# Side-chain changes in a minibinder for a bAvd-like protein

The target is a bAvd-like domain-containing protein from the Patescibacteria group.

Target sequence: MLTGKENHTHTLPKFDIPILQKLYEFYGLLYQYLKIFPKKDRYSLGQKLESISLDIIESTFEIPRKKGQDKISLLQEASGKLDLLKFLIRLAKDTQALDNKKYVTLEEALQEIGRMLGGWLRATQEKQLPS

Starting binder sequence: DDDDDDDDDDDDDDEEILEEIFDLLARAVSRAKQLRKAKNSKNASESEINSLKSSAKSYLSQAMRKAYQLSKKNPDVFDLFHILFLLLLFLLN

All structures and binding outcomes described here are computational predictions, and none has been measured.

## The flanks and charged edge of the interface

Design 1 makes two changes to the starting binder, N40→Y in helix 1 and N74→Y in the loop before helix 3. N40 touches target Q47, and N74 touches target L12. The result is a predicted gain, and this design becomes the baseline. Y40 keeps the Q47 contact, reaches target Y43 and hydrogen-bonds to target E50, while Y74 lies against target H10 as well as L12. The larger rings probably cover surface that asparagine cannot reach, although their separate contributions are unknown.

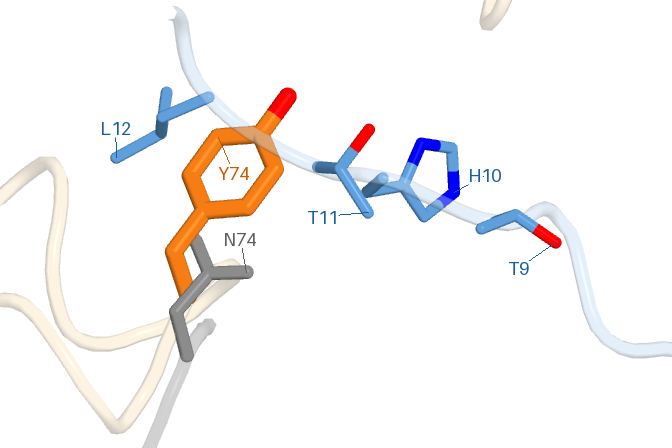
The N74→Y change beside target H10, T11 and L12, with the old side chain in gray, the new one in orange and target residues in blue. In every panel, a dashed line is a polar contact in that particular model; the text counts only contacts that most of the models share.

Design 2 introduces K33→N in helix 1, where the lysine rests on target L54 and forms salt bridges with target D55 and E58. The modelled interaction gets weaker, so K33 stays. Asparagine still touches L54 and hydrogen-bonds to the same acids, and binder K37 picks up a salt bridge to D55. These substitutes apparently fall short of a long, positive side chain placed directly over the acidic patch.

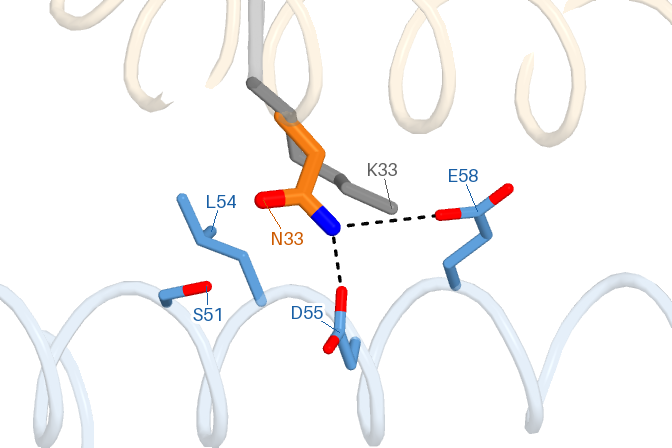
The K33→N change near target L54, D55 and E58.

Design 3 combines A26→K with the reversion Y40→N, both in helix 1. A26 touches target E62, and Y40 contacts target Y43, Q47 and E50. The pair is predicted to destabilize the complex and is dropped. K26 meets target F61 and forms a salt bridge with E62, but N40 retains only Y43. Losing the tyrosine's contacts may outweigh the new charge pair, or lysine may itself fit poorly.

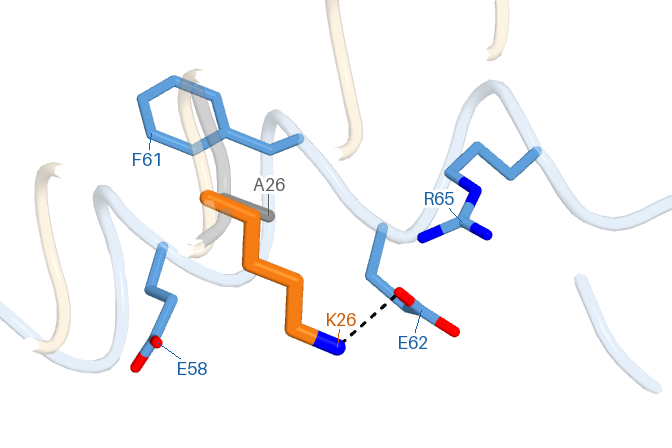
The A26→K change near target E58, F61, E62 and R65.

Design 4 carries D9→A in the binder's acidic N-terminal stretch, where D9 has no lasting contact with the target. Predicted binding is essentially unchanged, and the baseline stands. Alanine also stays clear of the target, which probably explains the indifference, though binder E15 loses contact with target P13.

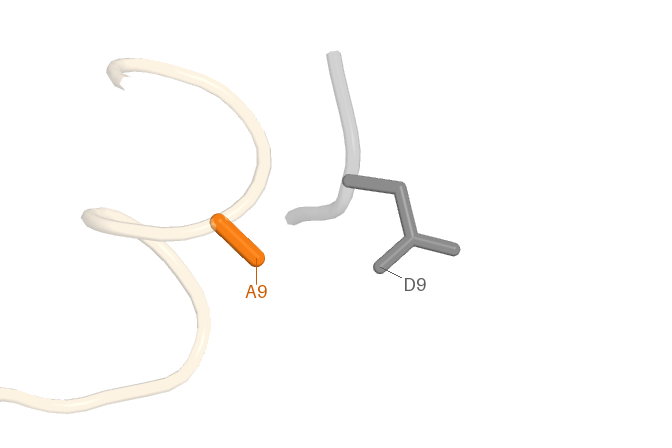
The D9→A change, with the old binder laid onto the new pose and no target residue close enough to draw.

## The hydrophobic center and its rim

Design 5 pairs V29→G in helix 1 with L80→P in helix 3. V29 sits against target E58 and F61, and L80 against target F15. A large predicted loss follows, and neither change is kept. The binder can no longer be placed reliably on the target. Glycine removes a packing side chain and favors a flexible backbone, while proline interrupts helical hydrogen bonding, so either could undermine the binding face.

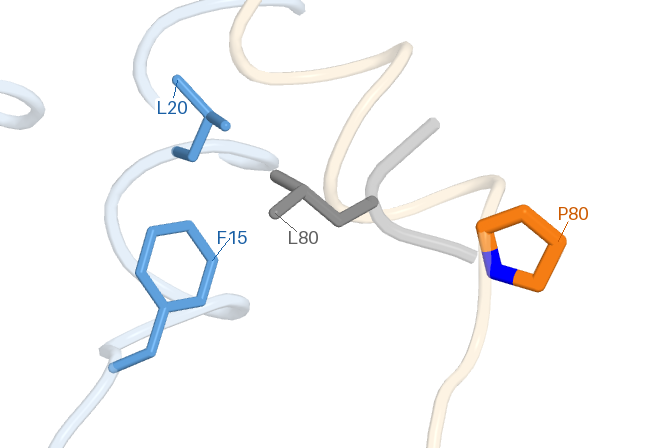
The L80→P change near target F15 and L20, with the variant laid onto the earlier design's pose.

Design 6 changes F22→W and Y40→D in helix 1. F22 nestles among target F15, F61, P64 and R65, while Y40 hydrogen-bonds to target E50 and touches Y43 and Q47. The modelled interaction gets much weaker, and the design is set aside. No dependable binding arrangement emerges. Tryptophan may be too bulky for the space, and aspartate would bring negative charge near E50, but the two effects cannot be separated.

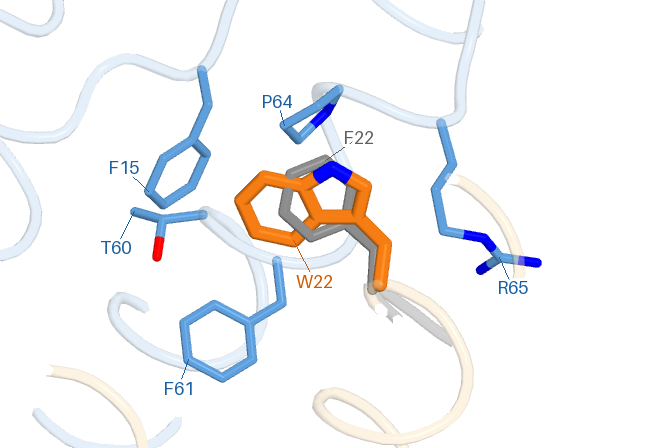
The F22→W change among target F15, F61, P64 and R65.

Design 7 brings together E19→D in helix 1 and L86→K in helix 3. E19 only grazes target R65, and L86 lies against target Y24. This combination is predicted to stabilize the complex, and both changes enter the baseline. D19 remains at the fringe of R65, and K86 only brushes Y24. These contacts do not explain the gain.

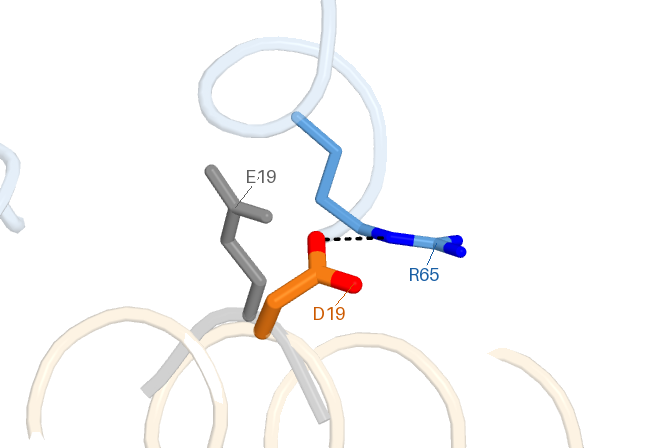
The E19→D change beside target R65.

Design 8 returns to the same positions with D19→E and K86→S, replacing residues in marginal contact with target R65 and Y24, respectively. The outcome is a predicted loss, so D19 and K86 remain. E19 is again only just within reach of R65, whereas S86 makes a steadier contact with Y24. Closer contact with that ring is evidently not enough, and it is unclear which change is responsible.

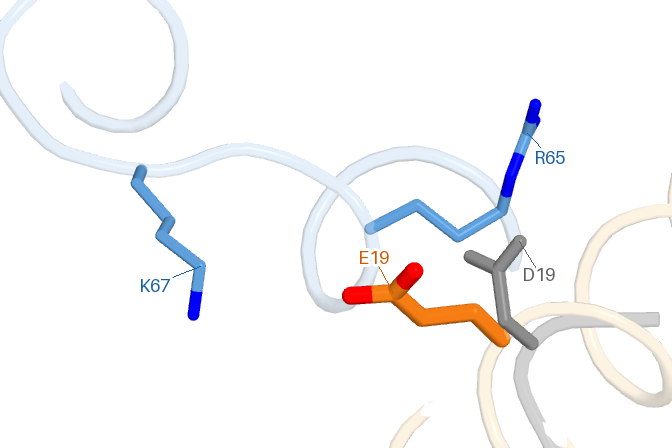
The D19→E change near target R65 and K67.

Design 9 combines Y40→R with L80→Q. Y40 contacts target Y43, Q47 and E50, and L80 lies on target F15 and I17. The modelled interaction weakens, leaving the baseline in place. R40 touches only Q47 and forms no salt bridge with E50, despite its charge. Q80 merely skims target F15, D16 and I17, and binder F22 loses its contact with F15. Poorer packing at either changed position could account for the result.

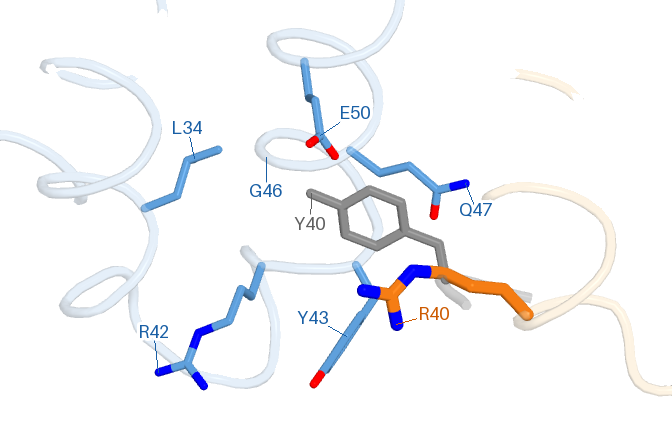
The Y40→R change near target Y43, Q47 and E50.

Design 10 pairs Y40→R with V29→A. The valine touches target E58 and F61, and the tyrosine spans target Y43, Q47 and E50. The complex is predicted to be strongly destabilized, and both changes are discarded. R40 again keeps only Q47, while A29 still reaches E58 and F61. The loss exceeds that of design 9, which shares the arginine, suggesting that valine's bulk matters even though alanine meets the same partners.

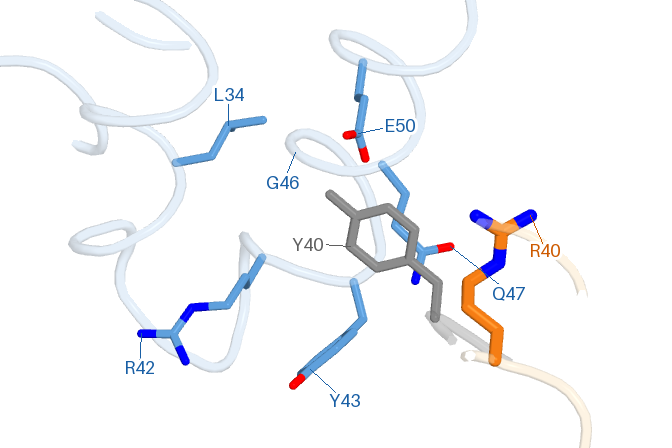
The Y40→R change, with target R42, Y43, Q47 and E50 among the surrounding residues.

Design 11 makes the single change L80→D, replacing the helix 3 leucine that contacts target F15 and I17. There is a predicted loss, and leucine is retained. D80 touches I17 but not F15, and binder L87 parts from target Y27. A short, charged side chain is probably a poor match for this nonpolar surface, consistent with the losses in the designs carrying glutamine or proline here.

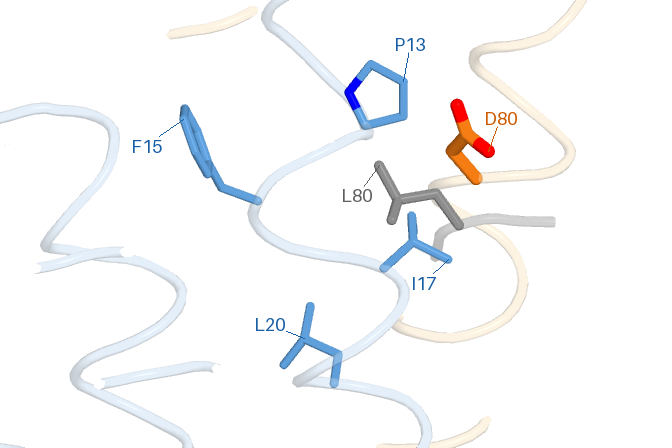
The L80→D change near target F15, I17 and L20.

Design 12 introduces A26→R and Y74→F. A26 touches target E62, and Y74 rests against target H10 and L12. Together they are predicted to destabilize the complex, and neither is adopted. R26 forms salt bridges with target E58 and E62 but also approaches the like charge of target R65. F74 keeps the tyrosine's partners, while binder L80 and L84 lose contact with target F15 and L20, respectively. As in design 3, a long basic residue at 26 may cost more than its salt bridges return, though the missing hydroxyl at 74 could also matter.

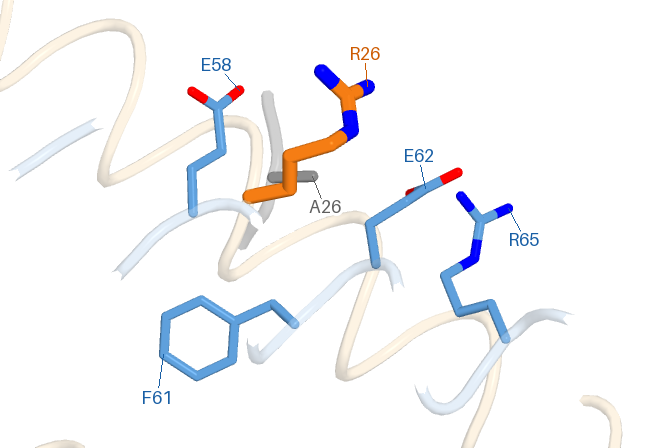
The A26→R change near target E58, E62 and R65.

## Along helix 1 and the start of helix 3

Design 13 carries R36→Y alone, at the helix 1 position that forms a salt bridge with target E50. The modelled interaction becomes far weaker, so R36 stays. Tyrosine touches target Q47 and hydrogen-bonds to E50, but the binder shifts on the target and binder D23 loses its packing against target R65. The charge pair probably helps hold the helix in position, a role that a neutral, rigid ring does not fill.

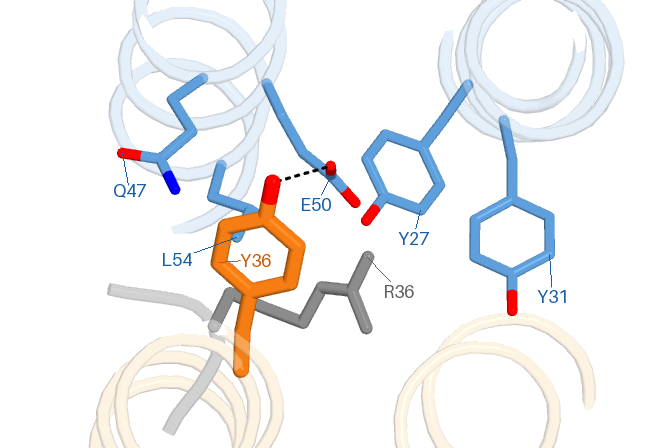
The R36→Y change near target Q47, E50 and L54.

Design 14 combines L25→D in helix 1 with K86→E in helix 3. L25 lies against target F61, and K86 is in slight contact with target Y24. The predicted loss is large, and the baseline is retained. The binder's position on the target becomes uncertain. Burying a carboxylate against F61 is a plausible cause, although the charge reversal at 86 may contribute.

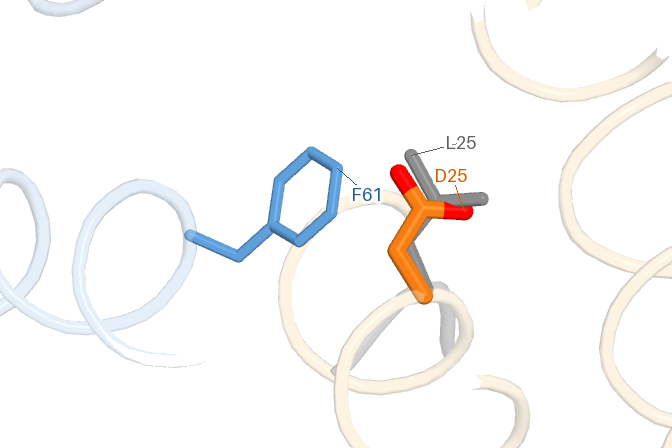
The L25→D change beside target F61.

Design 15 changes F22→R and D76→R. F22 contacts target F15, F61, P64 and R65, whereas D76, in helix 3, makes no regular contact. These changes are predicted to destabilize the complex severely and are not carried forward. R22 keeps F15 and R65 but loses F61 and P64, and R76 stays away from the target. A positive charge in a largely nonpolar site beside R65 is the likelier cause, though an indirect effect of R76 is possible.

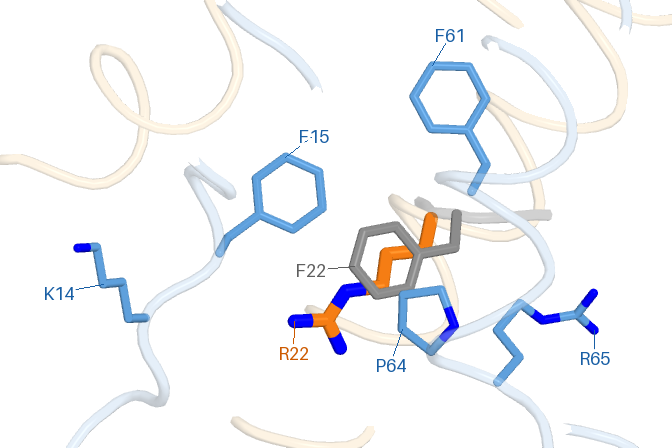
The F22→R change among target F15, F61, P64 and R65.

Design 16 makes only F22→V, at the same site bounded by target F15, F61, P64 and R65. The modelled interaction gets weaker, and phenylalanine is kept. Valine reaches only R65, and binder L25 also loses contact with F61. Being hydrophobic thus seems insufficient here. Taken with the tryptophan and arginine designs, this suggests a site suited to phenylalanine's size and shape.

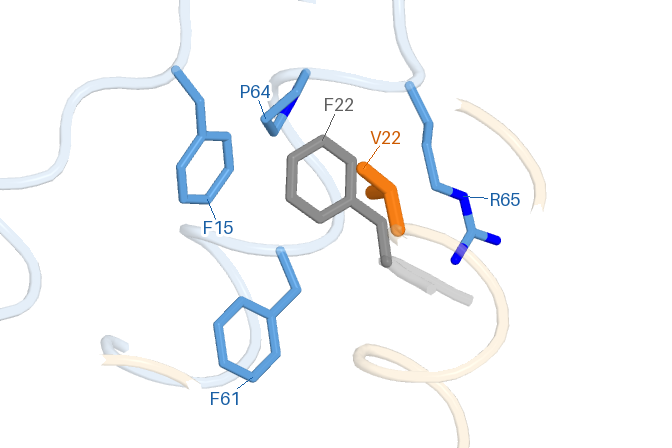
The F22→V change near target F15, F61, P64 and R65.

Design 17 pairs D11→S with V29→P. D11, in the N-terminal stretch, just brushes target T11, and V29 sits against target E58 and F61. The design gives a large predicted loss and is dropped. No reliable placement of the binder is found. Proline in the middle of helix 1 is the more probable cause, since it can bend the helix and, like glycine and alanine, does not reproduce valine's branched shape.

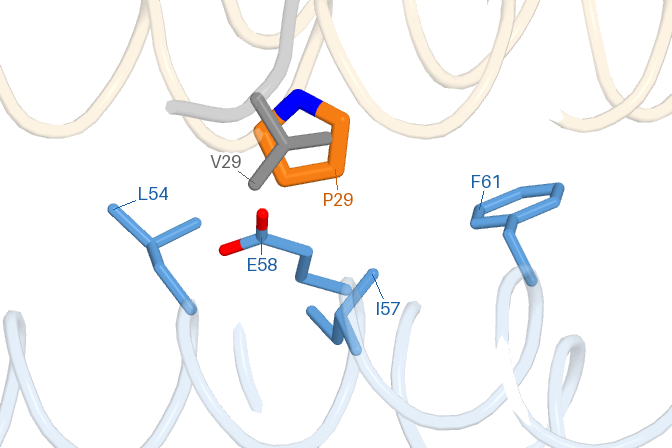
The V29→P change near target I57, E58 and F61.

Design 18 introduces F78→L near the start of helix 3, where the phenylalanine has no consistent contact with the target. A large predicted gain makes this the new baseline. L78 does not touch the target either, but contacts move elsewhere. Binder D19 settles against target R65, binder D79 meets target I17, and binder Y74 trades target L12 for P13. Binder V29 and L84 lose contact with target F61 and L20, respectively. The smaller side chain may let the binder's helices settle differently, but the contacts alone do not explain the size of the gain.

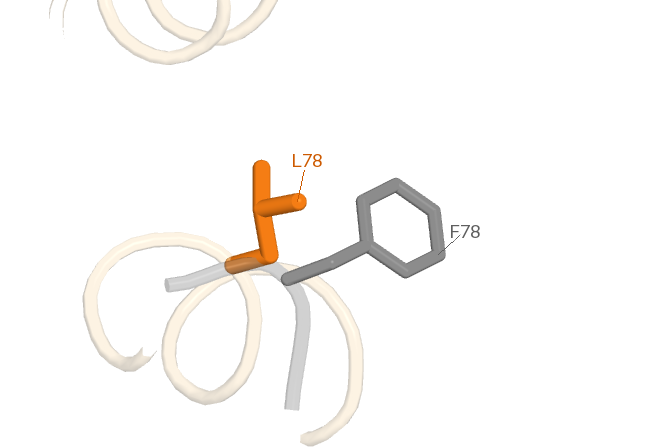
The F78→L change, with no target residue close enough to draw.

Design 19 changes D13→A and E15→L at the beginning of helix 1. D13 makes no steady contact, while E15 lies against target K14 and forms salt bridges with target K14 and K67. The modelled interaction gets much weaker, and both acids are retained. Neither new residue engages the target, and binder L18, Y74 and V77 lose contacts with target L12 or P13. Removing E15's charge probably loosens this end of the interface, although D13→A is not tested separately.

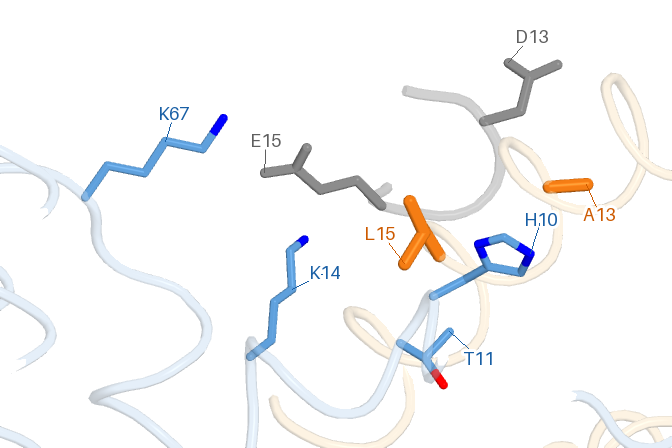
The E15→L and D13→A changes near target H10, T11, K14 and K67.

## What the target favors

The best design overall is design 18, which carries E19→D, N40→Y, N74→Y, F78→L and L86→K and shows a large predicted gain over the starting binder.

Final binder sequence: DDDDDDDDDDDDDDEEILDEIFDLLARAVSRAKQLRKAKYSKNASESEINSLKSSAKSYLSQAMRKAYQLSKKYPDVLDLFHILFKLLLFLLN

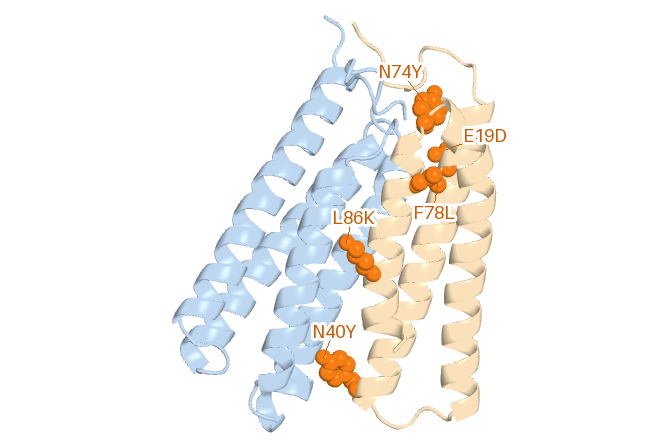
The whole final complex, with the target in pale blue, the binder in pale orange and the side chains that differ from the start as orange spheres.

The predictions favor a hydrophobic center built around target F15 and F61. On the binder, this means phenylalanine at 22, leucine at 25 and 80, and valine at 29 beside target I57 and E58, with single changes supporting F22 and L80 most directly. Binder I83, L87, F90 and L91 extend the nonpolar face along target Y24, Y27 and their neighbors, though these positions are not varied.

Around that center, the predictions favor complementary charges. Binder K33 pairs with target D55 and E58, binder R36 with target E50, and binder E15 with target K14 and K67. Tyrosines at binder 40 and 74 cover the flanks, and D19 and K86 are favored at the rim, with each pair supported only jointly. Leucine is preferred to phenylalanine at 78, showing that a position without target contact can still matter.

The predictions argue against shrinking the central side chains or making them polar, putting proline or glycine in the contacting helices, and replacing established salt bridges with neutral residues. Adding a salt bridge is no guarantee of a predicted gain, as the designs with a long basic residue at binder position 26 illustrate.